Scientist: The target is DNA polymerase III subunit delta from Brevibacillus, possibly just one domain.

Target sequence: MQTLKKAVNDIQNNKISSLYVLFGSETYLINEFIQLLKEKVINSEYCDLNYGYHDCNEVPIEEVVIEAGTIPFLSEKRLVCAYNASFLTGIKDKMEHNVEKLLEFISTPSEFSTLVLIAPNDKLDERKKVVKELKAKACLLSCQPLKGNQLSKWVSNKGAENGVILPLPQATYLADIIGNDLGQLSSEIYKLATYVGSAQVITNEVIDLLASPALDRDVFGLIDHVVQGSMKDAYRILFDCFTSGEEPIKILALFVRHFRIMLQVKLLIDQGNKPEKLASILGVHPYSIKKASEHQRLFSEKALRHFLSILADDDFKMKTGKVNKQLALQLFIAKVAEECNLNKNDM

Starting minibinder: MSNREKVKEIAESMIEQTKNKEELSDKEMIELLKLLEEMVELASEGEDEESKKLKEEILRAALVNIRRGGTKPRFLVKRLEKVVERLEKS

Here is the predicted structure of the unmutated complex.
Amino acid sequence: MQTLKKAVNDIQNNKISSLYVLFGSETYLINEFIQLLKEKVINSEYCDLNYGYHDCNEVPIEEVVIEAGTIPFLSEKRLVCAYNASFLTGIKDKMEHNVEKLLEFISTPSEFSTLVLIAPNDKLDERKKVVKELKAKACLLSCQPLKGNQLSKWVSNKGAENGVILPLPQATYLADIIGNDLGQLSSEIYKLATYVGSAQVITNEVIDLLASPALDRDVFGLIDHVVQGSMKDAYRILFDCFTSGEEPIKILALFVRHFRIMLQVKLLIDQGNKPEKLASILGVHPYSIKKASEHQRLFSEKALRHFLSILADDDFKMKTGKVNKQLALQLFIAKVAEECNLNKNDM
Amino acid sequence: MSNREKVKEIAESMIEQTKNKEELSDKEMIELLKLLEEMVELASEGEDEESKKLKEEILRAALVNIRRGGTKPRFLVKRLEKVVERLEKS
């Protein structure tokens, strides 16, 4: 059995097996591997004629094998994929499969076709003759969720595929922020790469700027503008949230979270806790702690408790229909702005 | 006095308070938002289609106001004039 990394590297060097078996619960890796095979094996002009993708719940394996044995149309190679290959597992087949025809294909590999079998679950039934033969003659790839160092290496390599340098510490940091959803990580890496440009190094600062959810960034930016006295820009962010279809109750929840973290940061600092420990103590993302730490300095503990009381009242009223949700948010922002101005004028 | 008459009086007062100002202070913005909330509350007490349309007009005035940054009252005044016109036509 070989690693997914080695198999991908072999395909990129035109070392393509006639047989692949993909199994495991990480469908992102399975789909990415099939897409790589399509790009390397199939002429895009004739893709429909030389690429087959079949559901083994609806098509018996002997028909898939016949297609794999068919000479490619105006191309060097054919690619045939069979998913839901339950006959490789302990799962009950939904139709009869002539596995002997598959065994014949395994023993006499095609020179012009690649056959890909995709199992419907995490593991193969190694007691079955067909699985034993595939272990001996096919490229078997376990596509499991990535974690720890494997995930960090995958993230770093994905950066390189996008033309940027994503060092392992930054790859680990990004994975800590986003989690192990490979589709989401791929999307964020693409965004980071686009922002910094080709051949640039991804820093924690760029990750902090771009990897936060867009709505969280809008809330942080809104409060930045309020404390800076830039009310035009603060209300523009709020307007954009409303017109993009964000639910006001969701925006309220983010205000509650941010003001709660601001209060918690203020209290922990007053108790003598080190700033570098706050994210760990609170179990909160470092960027959220950074913004809360910046903002909490501008408000007293009394003011923060007052705002949280207002937000709790607004939450109840919005959920019970006692207040217009958009006006309540506009009024809350104005009250925060007034508090900022009273502190300036009182001095 | 009817709720519609109260809404009209509030809207006319807001127009008069703000039409000659280039910018609103934060305190002035709070007071105007409270008046908008009162207008919405009064419009919401009616369940008929005209009360629903009035509520929508008031909320649109608030939304258009913040589109323009919320501090320049001329856009709010323009929308409030439409609210008054609706009330006079009904």
């Amino acid at each position: 059995m070989q690693t997914l990394k080695k198999a991908v590297n072999d395909i990129q060097n035109n070392k393509i097996s006639s047989l692949y078996v993909l199994f495991g619960s990480e469908t992102y890796l399975i789909n990415e591997f099939i897409q790589l095979l399509k790009e390397k094996v199939i002429n895009s002009e004739y893709c429909d004629l030389n690429y087959g993708y079949h559901d083994c719940n609806e098509v018996p394996i002997e028909e898939v094998v016949i297609e794999a044995g068919t000479i490619p149309f105006l191309s060097e190679k054919r690619l045939v994929c069979a998913y839901n290959a339950s006959f490789l597992t302990g799962i009950k087949d939904k139709m009869e499969h002539n596995v002997e025809k598959l065994l014949e294909f395994i023993s006499t590999p095609s020179e012009f076709s690649t056959l890909v079998l995709i199992a419907p679950n995490d593991k193969l039934d190694e007691r079955k003759k067909v699985v034993k033969e595939l272990k001996a003659k096919a490229c078997l790839l376990s596509c499991q969720p990535l974690k720890g160092n494997q995930l960090s290496k995958w993230v770093s390599n994905k950066g390189a595929e996008n033309g940027v340098i994503l060092p392992l510490p930054q790859a680990t940091y990004l994975a800590d922020i986003i989690g192990n959803d490979l589709g989401q990580l791929s999307s964020e890496i693409y965004k980071l790469a686009t922002y910094v440009g080709s051949a640039q190094v991804i820093t924690n600062e760029v990750i902090d700027l771009l990897a936060s959810p867009a709505l969280d960034r809008d809330v942080f930016g809104l409060i930045d503008h309020v404390v800076q006295g830039s009310m035009k820009d603060a209300y523009r962010i709020l307007f954009d949230c409303f017109t993009s279809g964000e639910e006001p109750i969701k925006i309220l929840a983010l205000f509650v979270r941010h003001f709660r973290i601001m209060l918690q940061v203020k209290l922990l600092i007053d108790q003598g806790n080190k700033p570098e420990k706050l994210a760990s103590i609170l179990g909160v993302h470092p960027y959220s702690i950074k913004k809360a730490s910046e903002h909490q300095r501008l408000f007293s503990e009394k003011a923060l408790r007052h705002f949280l009381s207002i937000l709790a009242d607004d939450d109840f009223k919005m959920k019970t229909g006692k207040v217009n949700k958009q006006l309540a948010l506009q009024l809350f922002i104005a009250k925060v702005a007034e508090e900022c101005n009273l502190n300036k004028n009182d001095m | 006095m009817s709720n519609r008459e109260k809404v009209k009086e509030i809207a006319e007062s807001m127009i008069e308070q703000t039409k000659n100002k280039e910018e609103l202070s934060d305190k002035e913005m709070i007071e105007l938002l409270k008046l908008l909330e009162e207008m919405v509350e009064l419009a919401s007490e009616g369940e008929d289609e005209e009360s629903k349309k009035l509520k929508e007009e008031i909320l649109r005035a608030a939304l258009v106001n913040i589109r323009r940054g919320g501090t320049k009252p001329r856009f709010l005044v323009k929308r409030l004039e439409k609210v008054v016109e609706r009330l006079e036509k009904s």

What is the site like?

Colleague: It is mostly helical. Binder helices 2 and 3 cover target Tyr235, Phe239, Phe242, Leu327 and Leu331, with polar and charged residues nearby. All structures and outcomes here are computed, so every binding effect is a prediction rather than a measurement.

Scientist: How do the binder edits p.Ile30Tyr, p.Leu33Val, p.Leu36Tyr and p.Arg67Met change affinity?

Colleague: They probably lower it greatly. Originally, binder Ile30 and Leu33 meet target Leu331, while Leu36 meets target Leu327 and Arg67 target Phe239. The variant cannot be placed reliably; its tyrosines may crowd the interface.

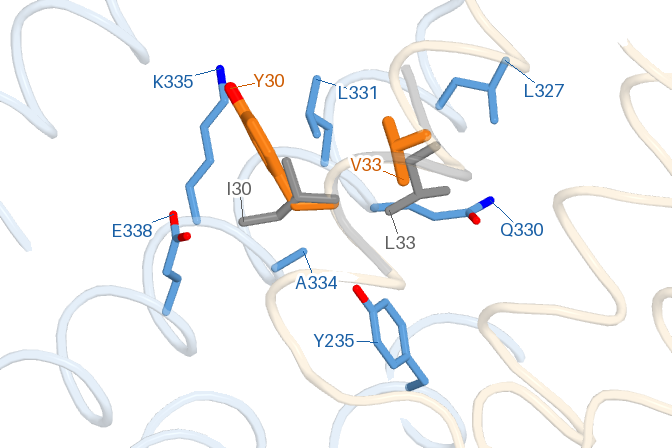
Edits p.Ile30Tyr and p.Leu33Val overlaid on the earlier pose near target Leu331 and Ala334, with old side chains gray, new ones orange and target residues blue. Here and below, any dashes link polar atoms that lie close in one sampled model; the text follows the consensus of the predictions, so the two can differ.

Scientist: Assume p.Val7Ile, p.Leu33Ala and p.Leu36Phe are introduced. Is binding predicted to drop?

Colleague: No, it's predicted to rise greatly, making this the running best. In helix 2, Ala33 only grazes target Gln330 and Leu331, and Phe36 target Leu327, where the leucines packed. Binder position 7 has no steady contact. The pose shifts: binder Asp26 leaves target Ala337, Glu338 and Asn341 to hydrogen-bond with the backbone of Ser230 and Met231, and binder Glu23 gains a salt bridge to target Lys232. The smaller alanine may permit this resettling, though no edit is isolated.

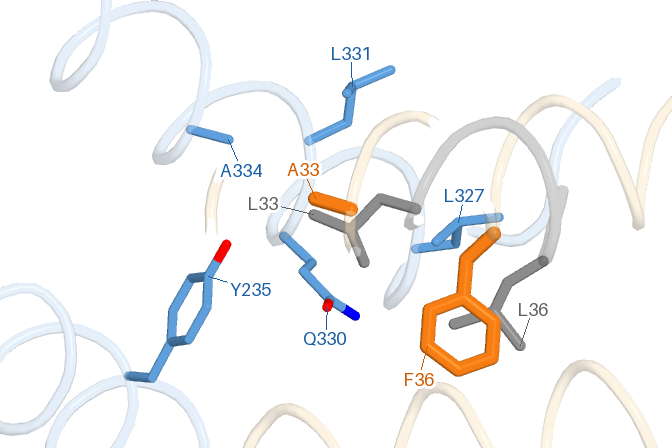
Edits p.Leu33Ala and p.Leu36Phe near target Leu327, Gln330 and Leu331.

Scientist: Compare the p.Leu59Phe, p.Arg67Lys variant with the running best: which binds more tightly?

Colleague: The running best, by prediction. In helix 3, Lys67 still meets target Phe239, but Phe59 keeps only target Asn324, losing Leu327. Binder Glu23 also loses its salt bridge. The ring may fit less well than leucine.

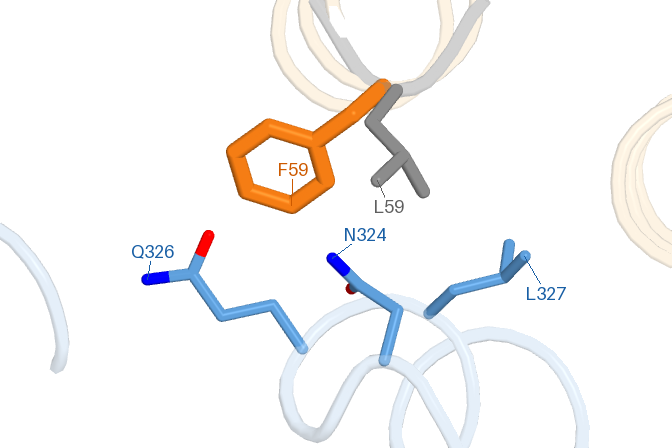
Edit p.Leu59Phe near target Asn324, Gln326 and Leu327.

Scientist: How do p.Met29Tyr, p.Ile30Val, p.Lys34Arg and p.Ile66Leu affect affinity?

Colleague: They probably lower it sharply, and no dependable pose emerges. In the running best, binder Met29 and Ile66 lie against target Tyr235, Ile30 covers target Ala334, and Lys34 pairs with target Glu338. Reshaping them together may spoil a close fit.

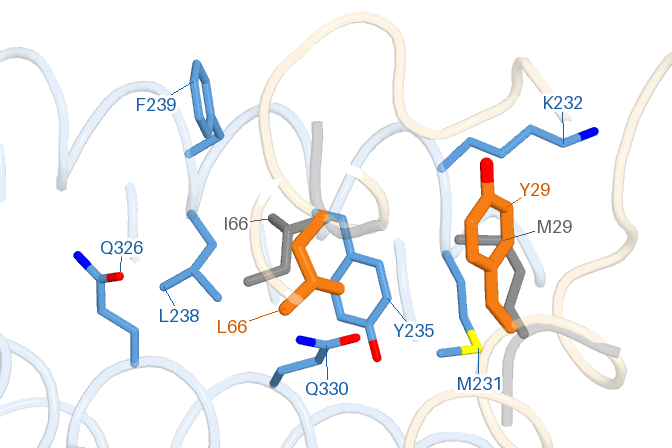
Edits p.Ile66Leu and p.Met29Tyr overlaid on the earlier pose near target Tyr235 and Phe239.

Scientist: With p.Lys34Pro, p.Phe36His and p.Arg67His, is binding predicted to drop?

Colleague: Yes, a steep drop is predicted, with the binder's placement uncertain. The old side chains reach target Glu338, Leu327 and Phe239, respectively. Proline cannot keep the salt bridge and may distort helix 2.

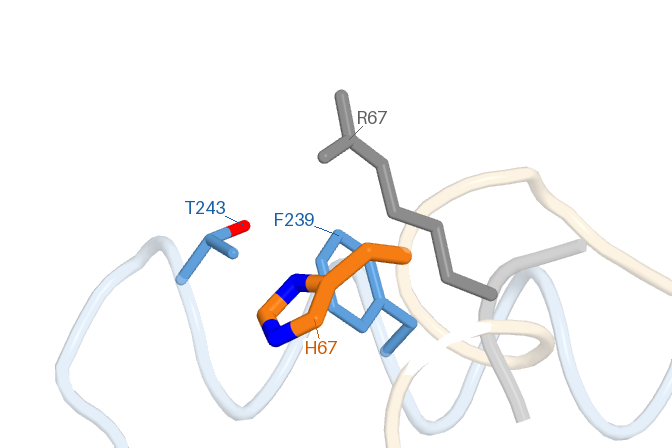
Edit p.Arg67His overlaid on the earlier pose near target Phe239 and Thr243.

Scientist: Which binds more tightly, the p.Lys34Asn, p.Leu59Ile variant or the running best?

Colleague: The running best, by a wide predicted margin. Neutral Asn34 merely brushes target Glu338, without lysine's salt bridge. Ile59 loses target Leu327, as phenylalanine did, suggesting that leucine's shape matters. Either loss could contribute.

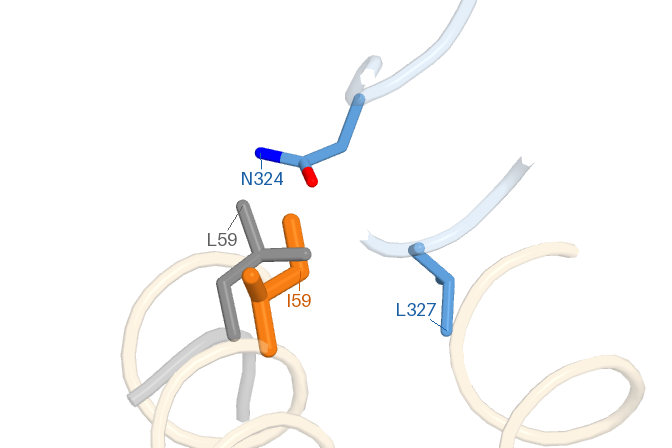
Edit p.Leu59Ile near target Asn324 and Leu327.

Scientist: What do p.Ile30Pro, p.Lys34Asn and p.Gly70Ala do to affinity?

Colleague: They probably reduce it greatly, and the pose is unresolved. Proline may disrupt helix 2 where isoleucine covers target Ala334. The charge facing target Glu338 also goes, and alanine adds bulk where glycine skims target Lys232.

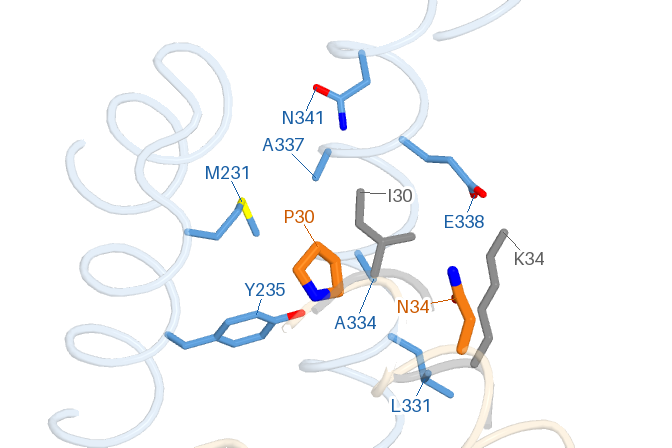
Edits p.Ile30Pro and p.Lys34Asn near target Ala334 and Glu338.

Scientist: Suppose a trial introduces p.Leu24Phe, p.Met29Phe and p.Leu63Glu. Should binding drop?

Colleague: Yes, it's predicted to fall sharply. Binder loop position 24 loses its backbone hydrogen bond to target Lys232, while Phe29 keeps methionine's partners. Glu63 still meets target Phe239, but a carboxylate probably suits that nonpolar ring less than leucine does.

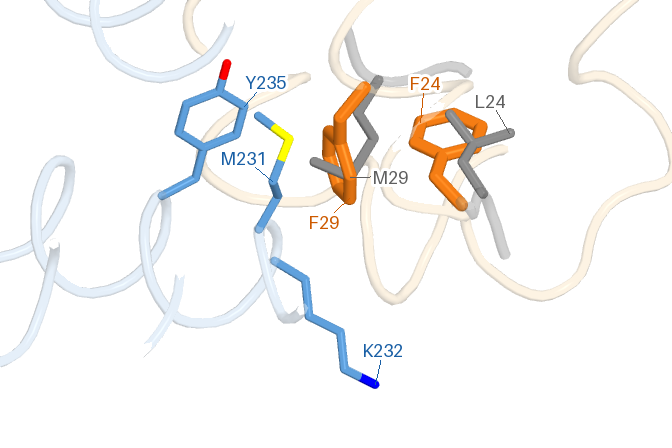
Edits p.Met29Phe and p.Leu24Phe near target Met231, Lys232 and Tyr235.

Scientist: Compare the p.Met29Tyr, p.Ala62Gln, p.Ile66Gln, p.Gly70Gln variant with the running best. Which holds tighter?

Colleague: The running best is predicted to, by far. There, binder Ala62's backbone hydrogen-bonds to target Gln330, and Ile66 rests on target Tyr235 and Phe239. The variant has no trustworthy pose; added bulk and polarity may suit this aromatic patch poorly.

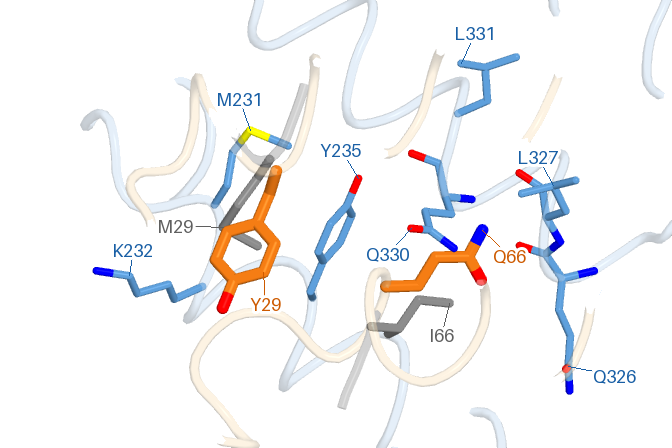
Edits p.Ile66Gln and p.Met29Tyr overlaid on the earlier pose near target Tyr235 and Gln330.

Scientist: How do p.Leu32Asn and p.Leu63Met change affinity?

Colleague: They probably raise it, and both carry forward. Binder position 32 has no steady contact before or after. Met63 keeps leucine's contact with target Phe239 and adds Phe242 and Gln326, plausibly through its longer, flexible chain. Binder Ala33 also settles against target Gln330 and Leu331. Neither edit is tested alone.

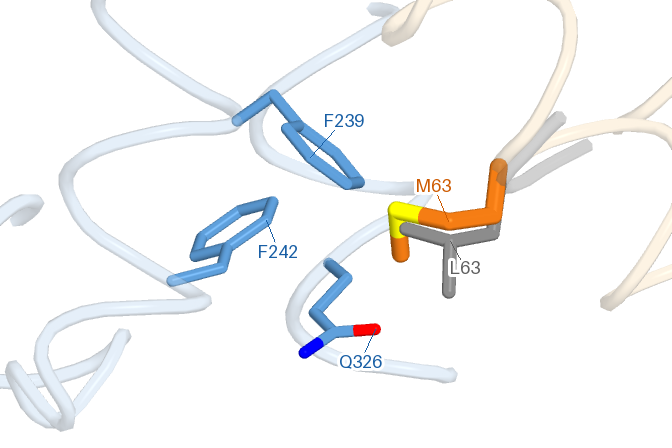
Edit p.Leu63Met near target Phe239, Phe242 and Gln326.

Scientist: Assume p.Asp26Val, p.Lys34Phe and p.Glu37Ile are introduced. Is a drop expected?

Colleague: Yes, a large one is predicted, with no reliable placement. Nonpolar side chains cannot reproduce binder Asp26's hydrogen bond to target Met231 or Lys34's salt bridge, which may explain it. Binder Glu37, lying against target Leu331, is replaced too.

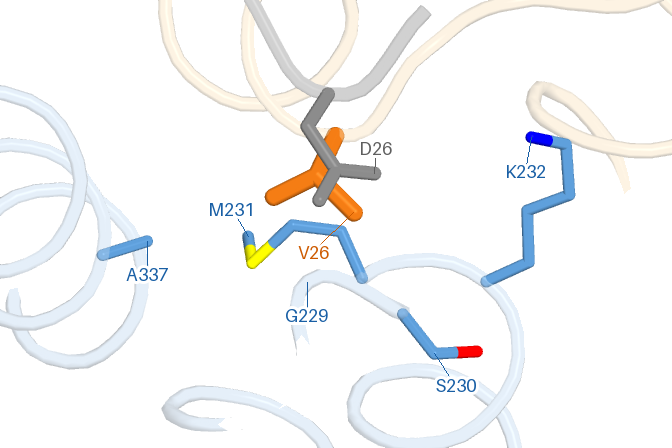
Edit p.Asp26Val overlaid on the earlier pose near target Ser230 and Met231.

Scientist: Between the running best and the p.Glu23Gln, p.Asp26Gln, p.Ala33Lys, p.Gly70Pro variant, which binds more tightly?

Colleague: Predictions strongly favor the running best and leave the variant's pose uncertain. The acids facing target Lys232 and Met231 disappear, lysine may not fit alanine's space beside target Leu331, and proline may strain helix 3.

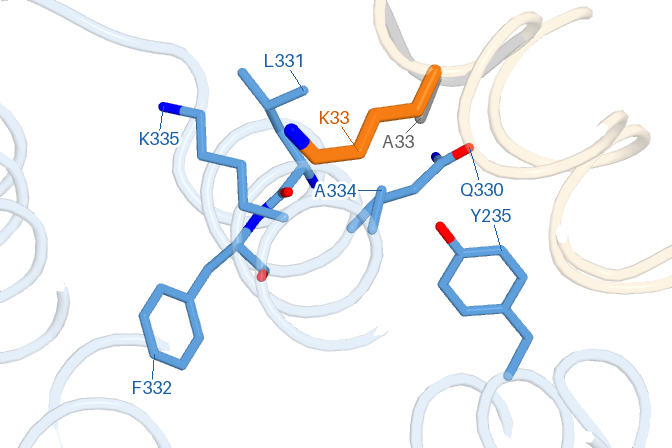
Edit p.Ala33Lys overlaid on the earlier pose near target Gln330, Leu331 and Ala334.

Scientist: How does affinity respond to p.Lys34Glu, p.Glu37Leu, p.Leu59Ile and p.Met63Arg?

Colleague: It probably falls greatly. Without a credible pose the reasons are inferred: Glu34 could repel lysine's former partner, target Glu338, and Arg63 brings charge where methionine meets the target's phenylalanines.

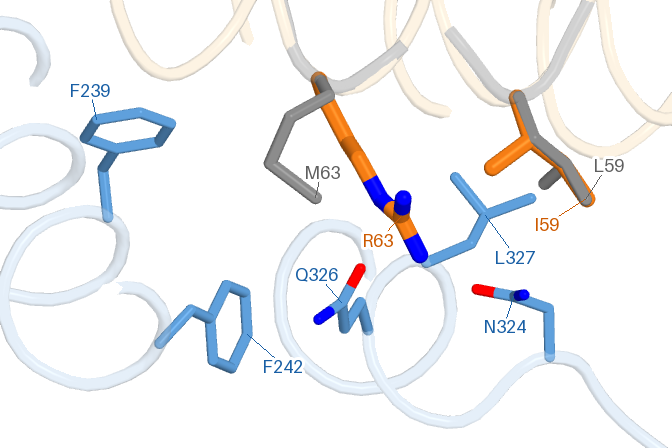
Edits p.Met63Arg and p.Leu59Ile overlaid on the earlier pose near target Phe239, Phe242 and Leu327.

Scientist: Given p.Glu9Lys, p.Asn65Ser, p.Thr71Asp and p.Glu81Lys, is binding predicted to drop?

Colleague: No, it's predicted to rise, and these edits join the running best. In helix 3, Asp71 trades threonine's packing against target Lys232 for a salt bridge with Arg236. That may outweigh the hydrogen bonds to target Gln330 lost from binder Asn65 and Ala62. Binder positions 9 and 81 make no steady contact, though their contribution cannot be excluded.

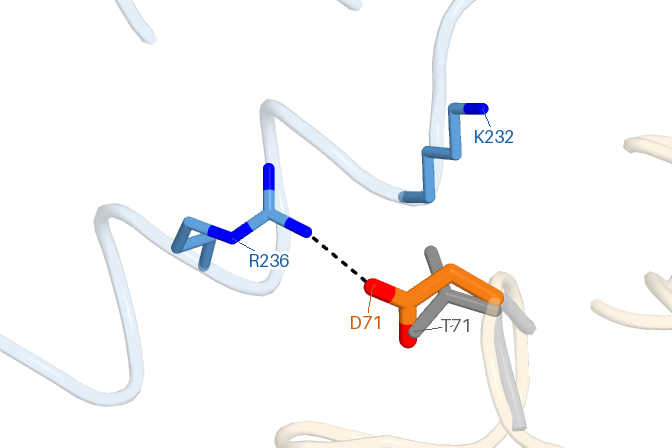
Edit p.Thr71Asp near target Lys232 and Arg236.

Scientist: Compare the p.Asp26Trp, p.Val40Leu, p.Leu59Ser, p.Ser65Asn variant with the running best: which is tighter?

Colleague: The running best, by a large computed margin; the variant's placement is unclear. Tryptophan probably cannot mimic binder Asp26 against the target backbone, and changing binder Val40 and Leu59 may disturb packing around target Leu327.

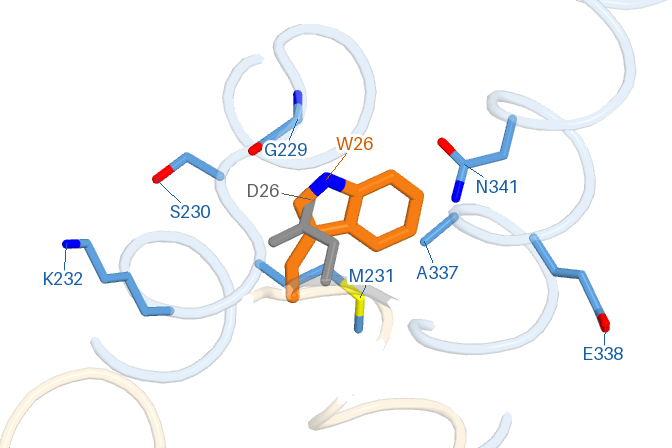
Edit p.Asp26Trp overlaid on the earlier pose near target Gly229, Ser230 and Met231.

Scientist: How do p.Met29His and p.Ala62Tyr change affinity?

Colleague: They probably lower it greatly, leaving no convincing pose. Histidine puts a polar ring where methionine meets target Met231 and Tyr235. Binder Ala62 lightly touches target Leu327 and Gln330, and tyrosine may overfill that gap.

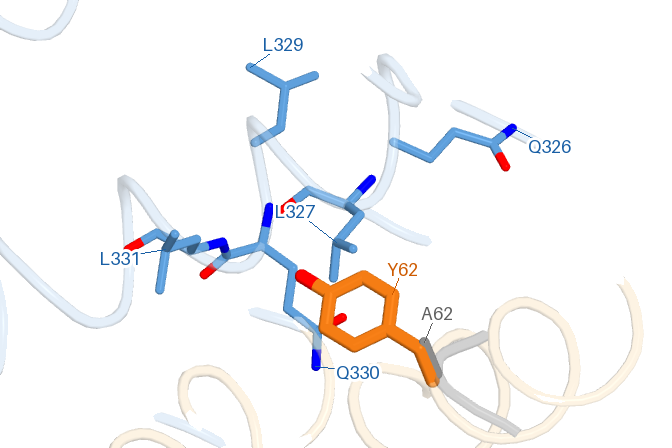
Edit p.Ala62Tyr overlaid on the earlier pose near target Leu327 and Gln330.

Scientist: Which design is best overall?

Colleague: The one carrying p.Val7Ile, p.Glu9Lys, p.Leu32Asn, p.Leu33Ala, p.Leu36Phe, p.Leu63Met, p.Asn65Ser, p.Thr71Asp and p.Glu81Lys. It is predicted to bind far better than the start, with a confidently modelled interface.

Final sequence: MSNREKIKKIAESMIEQTKNKEELSDKEMIENAKLFEEMVELASEGEDEESKKLKEEILRAAMVSIRRGGDKPRFLVKRLKKVVERLEKS

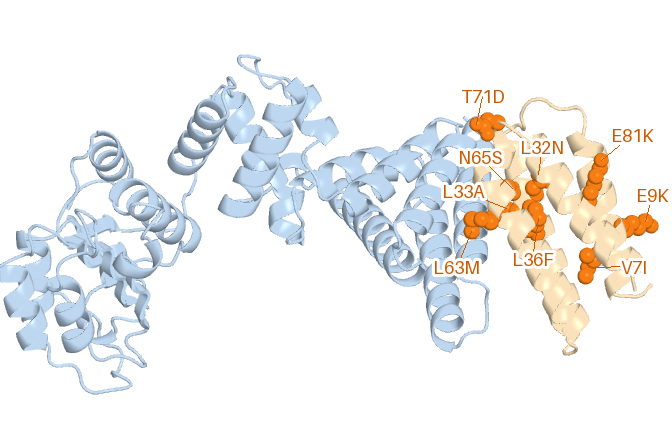
The final complex, with the target pale blue, the binder pale orange and side chains differing from the start as orange spheres.

Scientist: What does this target want from a binder?

Colleague: The predictions favor a fitted, nonpolar center: binder Met29 and Ile66 on target Tyr235, Ile30 on target Ala334, Val40 and Leu59 on target Leu327, and flexible Met63 across target Phe239 and Phe242, with a small residue at binder position 33.

Around it, they favor binder Asp26 hydrogen-bonding to the target backbone, and complementary charges: binder Glu23, Lys34 and Asp71 opposite target Lys232, Glu338 and Arg236, respectively.

They disfavor helical prolines, bulk at binder position 62, charge at 63, and replacing Asp26, Lys34 or Leu59. Because every trial combines edits, these individual preferences remain inferences.